Scientist: The target is a TIGR02450 family Trp-rich protein from Cyanophyceae: MARKQKFPHLVGSKWTACQKIDGWRHFQVVNRKNKGNWVFAEIVAACDPEVRLWINAKLLKDQEIWAAGWQSLQEQELSRV

The starting antibody Fv is: VH: EVQLQQSGPVLVKPGASVKISCKASGYTFTELIIHWVRQSNGKSLEWIGRINDIIGYRSYKHNFKDKASLTVDKSSSTAYMELHSLTSEDSAVYYCARSDPDYWGQGTTLTVSS VL: QAVVTQESALTTSPGETVTLTCRSSTGAVFRDHDANWVQEKPDHLFTGLIAGSSTRLPGVPARFSGSLIGDKAALTITGAQTEDEAIYFCALWVKKTIVFGGGTKLTVL

In silico complex, binder last:
């Protein structure tokens, strides 16, 4: 996914991972930083604040990895078509 | 300068396993996805799968999910693809590619012969 | 499984505009997934050109543009140059996989 990185409202945004990350699917962006032309997001699991990591925000634009909002697995499958 | 340097050509017998490496330089390796693609008969491209180890993401084309295993080593900025239970049908040139894909490795020729 | 189809070969001349097309046999997900274009030049040199159906990748000449036309992806080279002679692959994201077309050999005479 090679779109230009525009991330209005990145901090505070909620995301559902299509594959569990450290056991969790629901994450919220709590911080951001810019480095060169890249934007990085710090994501934290909704139910476990000790599960946190920095990712390139470009990955959040990848609809095969992330869905916007905190979705159930069933909702996520229904919205992909 | 972004570069993806792959391991050298491999010749093996049917039933063997091989591990192909893809060393990245010129960018922060763990930020982006690495794809693996093979080219058979000199033209056809088949996507095998992709990986990002920071988020634990791995995705494989269905027919490769039991054939290929993708891993990374962050300390050496190297992605690996292990291919299992090789047959002559797996003979091809295998490429790693970053992201979109935008930058490609030089290819690794795999020959499986009896 | 989806089959992605491209013209097998096209011929153009320097300065001409040529359009390569890419379609899916199933009609699946072309509107849900970006089309990517990749160039293969001699010495097995693969280079990404277009991502997101229309986004030119860094370092790619402005003469290359990507678009969606109906249910097809298109790569347009406006003012083709002799160094553009190459094989061009499209890749469509279909469900959770990428499917490549067979490639178009572009000859620039």
């Amino acid at each position: 996914m090679a779109r230009k990185q525009k991330f209005p409202h990145l901090v505070g945004s909620k995301w559902t991972a299509c594959q569990k990350i450290d056991g969790w699917r629901h994450f919220q962006v709590v911080n951001r930083k810019n480095k060169g032309n890249w934007v990085f997001a710090e994501i934290v699991a909704a139910c476990d604040p000790e599960v946190r990591l920095w990712i390139n925000a470009k990955l959040l634009k990848d609809q095969e990895i992330w869905a916007a909002g905190w979705q159930s697995l069933q909702e996520q499958e229904l919205s992909r078509v | 300068e972004v570069q993806l340097q792959q391991s050298g050509p491999v010749l093996v017998k049917p039933g063997a396993s091989v591990k192909i490496s893809c060393k990245a330089s010129g960018y922060t390796f763990t930020e982006l996805i690495i794809h693996w693609v093979r080219q058979s008969n000199g033209k056809s491209l088949e996507w095998i799968g992709r990986i990002n180890d920071i988020i634990g993401y791995r995705s494989y084309k269905h027919n490769f999910k039991d054939k290929a295993s993708l891993t990374v080593d962050k300390s050496s900025s190297t992605a690996y693809m292990e291919l299992h239970s090789l047959t002559s049908e797996d003979s091809a040139v295998y490429y790693c590619a970053r992201s979109d894909p935008d930058y490609w490795g030089q290819g690794t020729t795999l020959t499986v012969s009896s | 499984q989806a089959v992605v189809t491209q013209e097998s070969a096209l011929t153009t001349s320097p300065g001409e505009t040529v359009t390569l097309t890419c379609r899916s046999s199933t009609g699946a997900v072309f509107r849900d997934h970006d089309a990517n274009w990749v160039q293969e030049k001699p010495d097995h040199l693969f280079t990404g050109l277009i991502a997101g159906s229309s986004t030119r990748l860094p370092g790619v000449p402005a003469r290359f543009s990507g678009s969606l036309i109906g249910d097809k992806a298109a790569l347009t080279i406006t003012g083709a140059q002799t160094e553009d002679e190459a094989i061009y692959f499209c890749a469509l994201w279909v469900k959770k996989t990428i499917v490549f077309g067979g490639g178009t050999k572009l000859t620039v005479l």

Colleague: Every structure and binding outcome here is a prediction, with no experimental measurement behind it.

Scientist: Numbering sequentially along each chain, with H: for heavy and L: for light, the first trial is H:N52→Y in CDR-H2. What happens?

Colleague: The starting design cannot be placed reliably on the target, so the asparagine has no contacts to compare. The substitution is predicted to be helpful and gives us the current lead. The tyrosine rests against target L59, and its ring probably offers a hydrophobic surface that asparagine lacks.

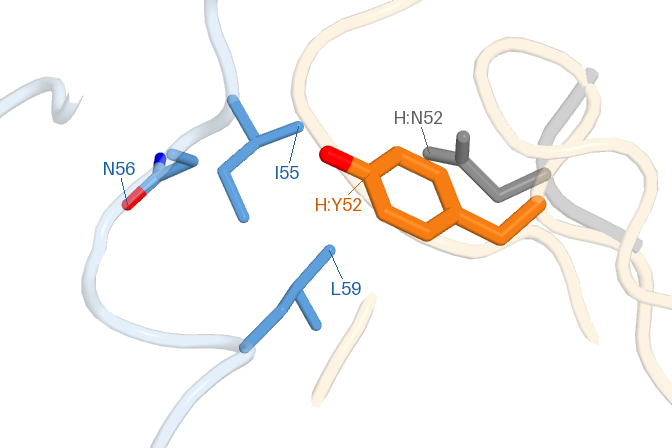
H:N52→Y beside target I55, N56 and L59, with the old side chain gray, the new one orange and target residues blue. These views use one predicted model apiece and draw its polar contacts as dashes; the discussion ignores those that don't recur across predictions.

Scientist: Next come H:L32→F and H:I55→L together. What do they replace?

Colleague: H:L32 in CDR-H1 touches target W38, and H:I55 in CDR-H2 touches target I21. The variant is predicted to bind worse and is dropped. It has no dependable placement, so contacts cannot tell us which substitution is responsible.

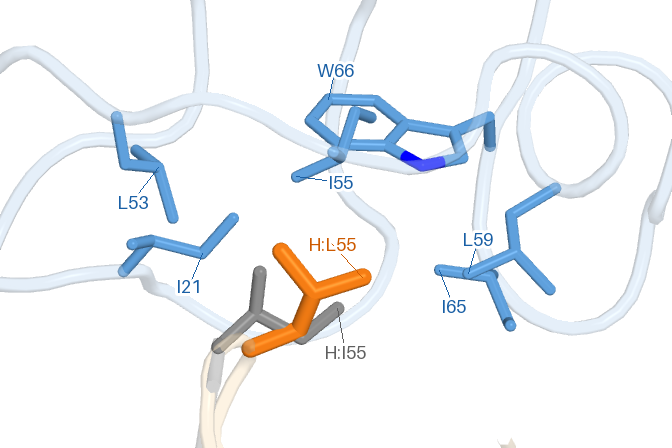
H:I55→L among target I21, L53, I55, L59, I65 and W66.

Scientist: What about H:E31→D in CDR-H1?

Colleague: The glutamate forms a salt bridge with target K35 and lies against target F40. Predicted affinity rises, and we keep the substitution. Aspartate preserves both contacts and adds a hydrogen bond from its backbone to target N56. The same charge on a shorter side chain may let the loop settle closer.

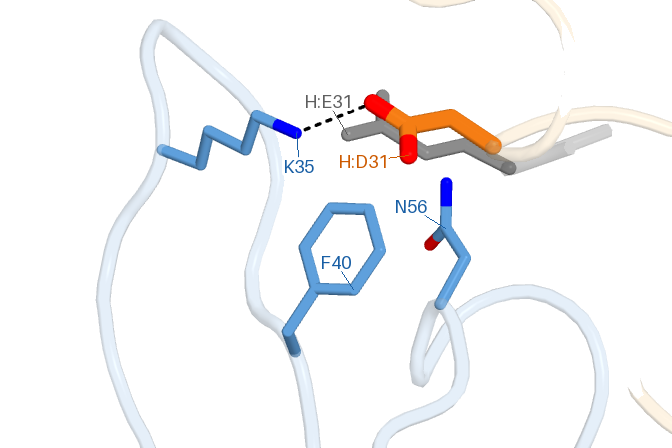
H:E31→D with target K35, F40 and N56.

Scientist: How does the combination of H:S99→M, L:T55→N and L:K95→I fare?

Colleague: H:S99 in CDR-H3 only grazes target K58, while L:T55 in CDR-L2 and L:K95 in CDR-L3 make no lasting contact. This variant is superior by the score, so all three carry forward. Methionine nestles against target W38, K58 and L59, and L:N55 hydrogen-bonds to target R3, but L:I95 stays uninvolved. Filling space with a flexible, nonpolar side chain plausibly helps, though no single substitution can take the credit.

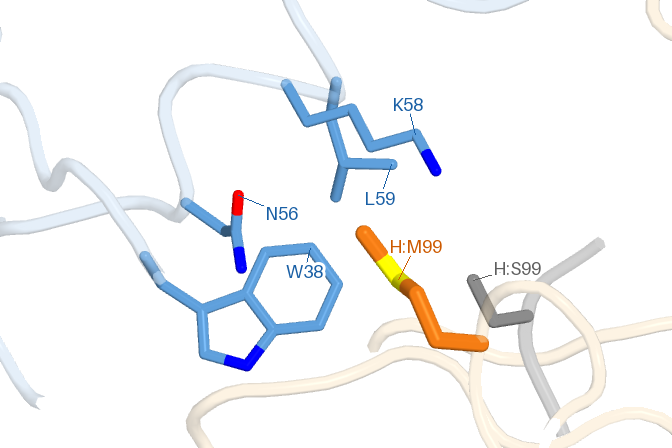
H:S99→M with target W38, N56, K58 and L59.

Scientist: And H:L32→I alone?

Colleague: The leucine leans on target W38. With isoleucine the design is less likely to bind, by the model, so leucine stays. The W38 contact disappears, as does a hydrogen bond from H:T28 to target K35. Isoleucine branches nearer the backbone, which may keep it from reaching the tryptophan.

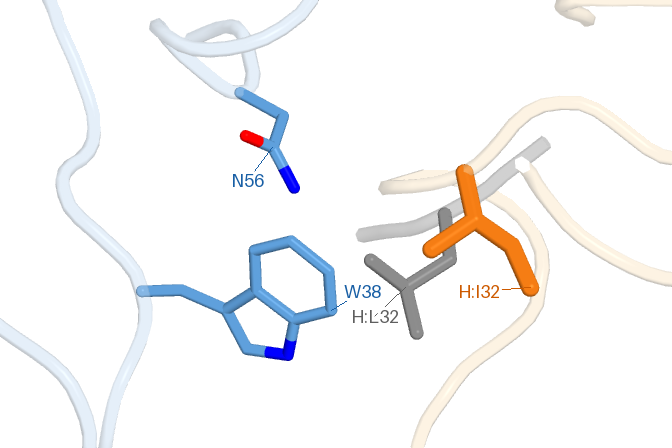
H:L32→I near target W38 and N56.

Scientist: What comes of pairing H:Y57→H with H:M99→I?

Colleague: H:Y57 in CDR-H2 sits against target Q19 and I65, and H:M99 against target W38, K58 and L59. Predicted affinity falls sharply, and neither is kept. No reliable binding arrangement remains. Both replacements have less reach and could disrupt packing, but their effects cannot be separated here.

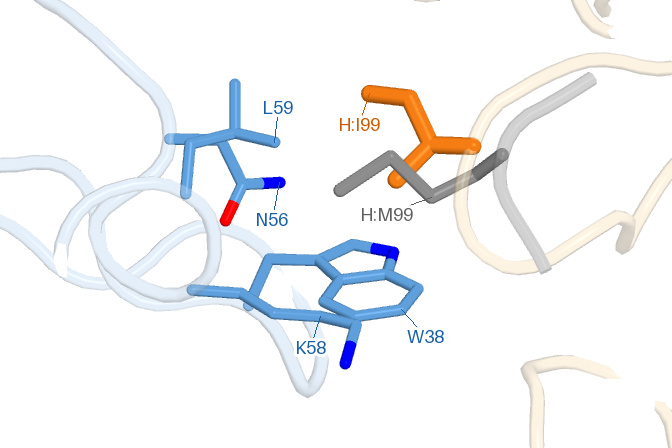
H:M99→I with target W38, N56, K58 and L59.

Scientist: The next trial combines H:Y52→L and L:S54→R.

Colleague: In the current lead, the tyrosine covers target I55 and L59 and hydrogen-bonds to the backbone of target N56. The CDR-L2 serine just brushes target R3. The pair is inferior by the score and is set aside. Leucine retains only L59, arginine finds no stable partner, and H:D31 loses its bonds to target K35 and N56. The tyrosine may support that neighbouring network, although the arginine could share the blame.

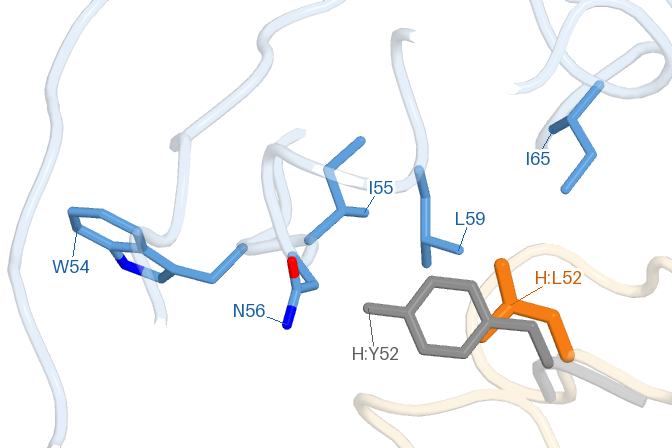
H:Y52→L with target W54, I55, N56, L59 and I65.

Scientist: What about H:L32→I, H:R58→Y and L:N55→I at once?

Colleague: H:L32 contacts target W38, the backbone of H:R58 in CDR-H2 hydrogen-bonds to target Q19, and L:N55 hydrogen-bonds to target R3. The set is predicted to be very harmful, so the current lead stands. The Q19 bond survives, as a backbone interaction can, but neither isoleucine holds a contact. H:D31 again loses its bonds to target K35 and N56, and H:Y52 slips off target I55. H:L32→I is unfavorable alone, so it probably contributes.

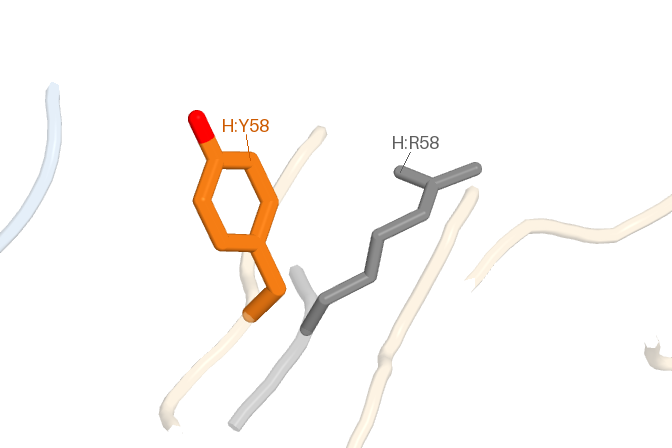
H:R58→Y, with no target residue near enough to be drawn.

Scientist: Suppose the only change is H:Y57→I.

Colleague: That tyrosine spans target Q19 and I65. The variant is predicted to bind far worse and is discarded. Its position on the target becomes uncertain, which suggests that a compact hydrophobic side chain cannot stand in for the long, flat tyrosine.

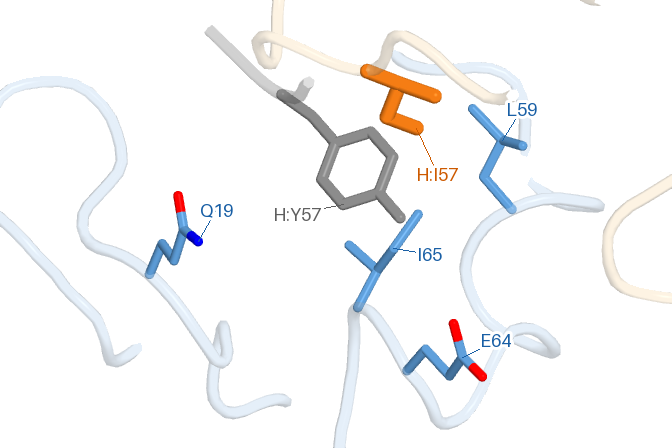
H:Y57→I with target Q19, L59, E64 and I65.

Scientist: How does H:L32→F do by itself?

Colleague: The leucine still rests on target W38. Predicted affinity rises, and phenylalanine joins the current lead. It keeps the W38 contact, while H:M99 gains one with target N56 and L:K96 meets target R80, despite their like charges. An aromatic ring probably fits the tryptophan better than leucine or isoleucine does. That casts suspicion on H:I55→L in the earlier pair, though the surrounding design has changed since.

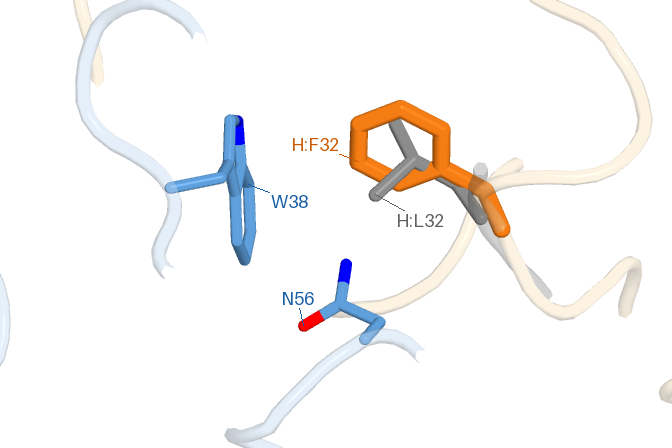
H:L32→F near target W38 and N56.

Scientist: What does H:Y52→D do?

Colleague: It replaces the ring that contacts target I55 and L59 and the hydrogen bond to the target N56 backbone. By the model, the result is much less likely to bind, so tyrosine remains. Aspartate only skims target L59 and I65. H:Y57 picks up target E64, but H:R58 loses its bond to target Q19. A small, charged group is probably costly to bury against this hydrophobic patch.

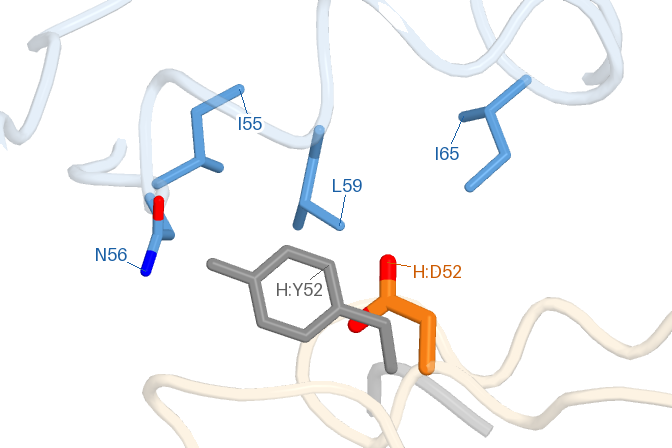
H:Y52→D with target I55, N56, L59 and I65.

Scientist: Then there is H:F29→I with L:D34→Y.

Colleague: They sit in CDR-H1 and CDR-L1, and neither original residue consistently touches the target. The pair is predicted to be helpful, and both are retained. H:I29 stays out of contact, and L:Y34 lightly brushes target K61 and Q63. Packing is lost between H:R50 and target I65, and between L:K96 and target R80. These contacts do not explain the gain.

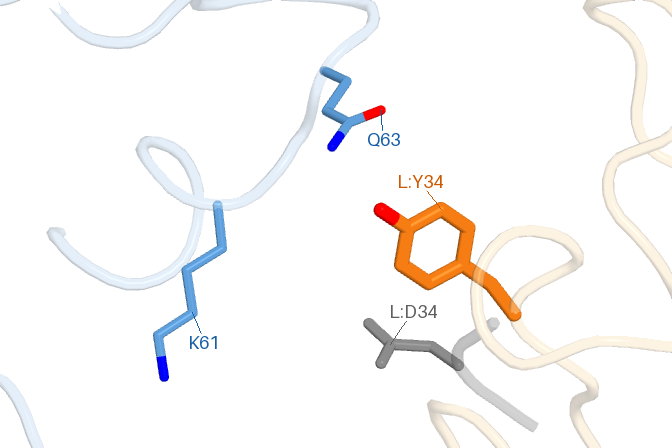
L:D34→Y near target K61 and Q63.

Scientist: And H:Y52→F, which removes only the hydroxyl?

Colleague: The tyrosine still engages target I55, L59 and the N56 backbone. Predicted affinity falls, so we keep tyrosine. Phenylalanine preserves both packing contacts but loses the hydrogen bond. Taken with asparagine, leucine and aspartate, this suggests the site needs both the ring and its hydroxyl.

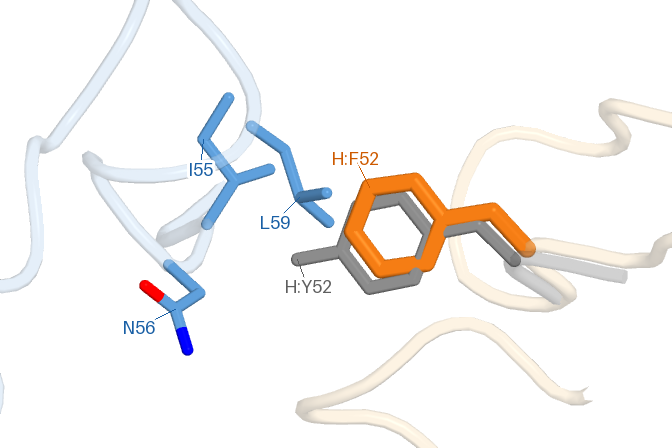
H:Y52→F with target I55, N56 and L59.

Scientist: What happens with H:T28→E, H:I33→M and H:R50→S?

Colleague: In CDR-H1, H:T28 grazes target K35 and H:I33 presses on target L59. In CDR-H2, H:R50 forms a salt bridge with target D62. The variant is far inferior by the score and goes no further. It yields no trustworthy complex. Serine cannot make that salt bridge, which is one possible cause, but either of the other substitutions could matter.

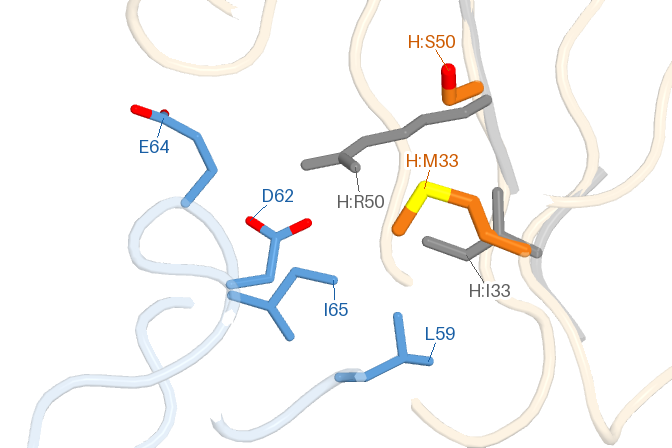
H:R50→S and H:I33→M, laid onto the earlier design's pose, with target L59, D62, E64 and I65.

Scientist: How about L:W93→H in CDR-L3?

Colleague: The tryptophan lies against target E64. The substitution is predicted to be harmless but brings no clear gain, so the current lead is unchanged. Histidine makes no persistent contact, and L:K96 is no longer close to target R80. Either the tryptophan contributes little, or reduced charge repulsion offsets its loss.

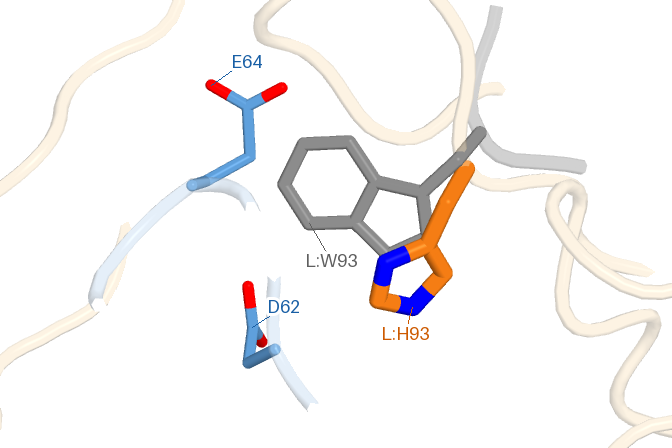
L:W93→H near target D62 and E64.

Scientist: What is the effect of L:N55→W?

Colleague: By now the asparagine hardly reaches target R3. Predicted affinity stays about level, and asparagine is retained. Tryptophan contacts target R3 and W38 and hydrogen-bonds to the R3 backbone. The extra contacts bring no evident benefit, perhaps because R3 lies in a loop near the chain end that may be mobile.

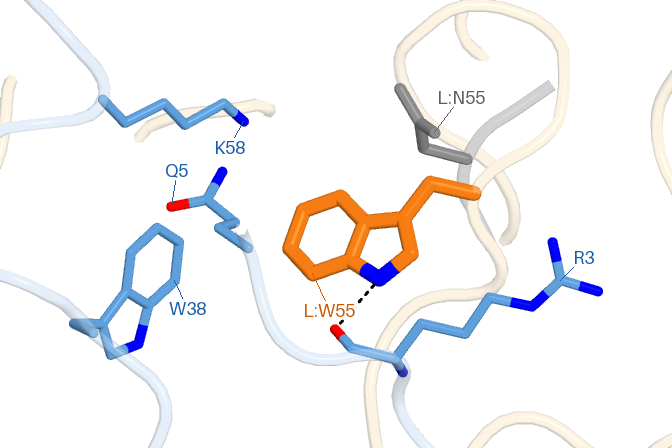
L:N55→W with target R3, Q5, W38 and K58.

Scientist: And L:K96→R in CDR-L3?

Colleague: The lysine touches target E64 and sits near the positively charged target R80. The variant is about as likely to bind, by the model, and is not adopted. Arginine lies against both residues, but it is still positive, so any repulsion from R80 presumably persists.

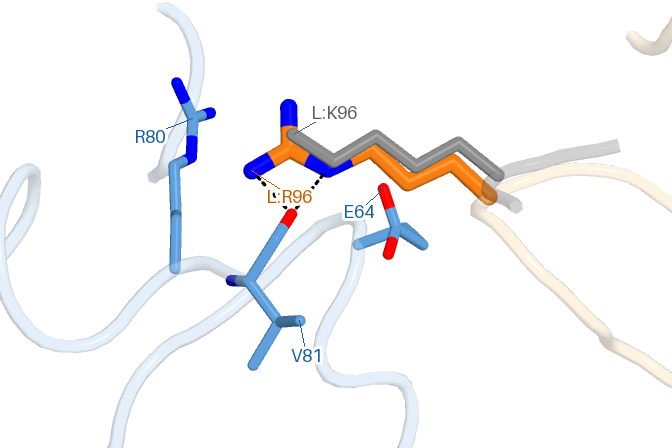
L:K96→R with target E64, R80 and V81.

Scientist: Which design comes out best overall?

Colleague: The one carrying H:F29→I, H:E31→D, H:L32→F, H:N52→Y, H:S99→M, L:D34→Y, L:T55→N and L:K95→I. It is predicted to bind far better than the start, with a confidently modelled interface. Its sequence is: VH: EVQLQQSGPVLVKPGASVKISCKASGYTITDFIIHWVRQSNGKSLEWIGRIYDIIGYRSYKHNFKDKASLTVDKSSSTAYMELHSLTSEDSAVYYCARMDPDYWGQGTTLTVSS VL: QAVVTQESALTTSPGETVTLTCRSSTGAVFRDHYANWVQEKPDHLFTGLIAGSSNRLPGVPARFSGSLIGDKAALTITGAQTEDEAIYFCALWVIKTIVFGGGTKLTVL

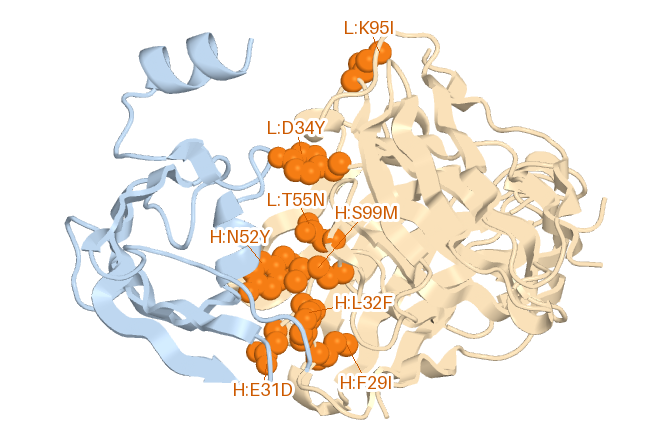
The whole final complex, with the target pale blue, the binder pale orange and side chains that differ from the start as orange spheres.

Scientist: So what does this target want from a binder?

Colleague: The predictions favor an interface carried mainly by the heavy chain, with aromatic side chains at three sites. Tyrosine at H:52 covers target I55 and L59 and bonds to the N56 backbone, tyrosine at H:57 spans target Q19 and I65, and phenylalanine at H:32 meets target W38. They also favor a short acid at H:31, facing target K35.

Other contacts look worth keeping, though none is tested alone. The nonpolar H:M99 reaches target W38, K58 and L59, while H:I33 meets target L59 and H:I55 meets target I21. Salt bridges join H:R50 to target D62 and H:D100 to target K58.

The predictions argue against losing the ring or hydroxyl at H:52, especially for aspartate, and against isoleucine at H:32 or H:57. Single substitutions at L:55, L:93 and L:96 make little difference, so added contacts there do not necessarily raise predicted affinity.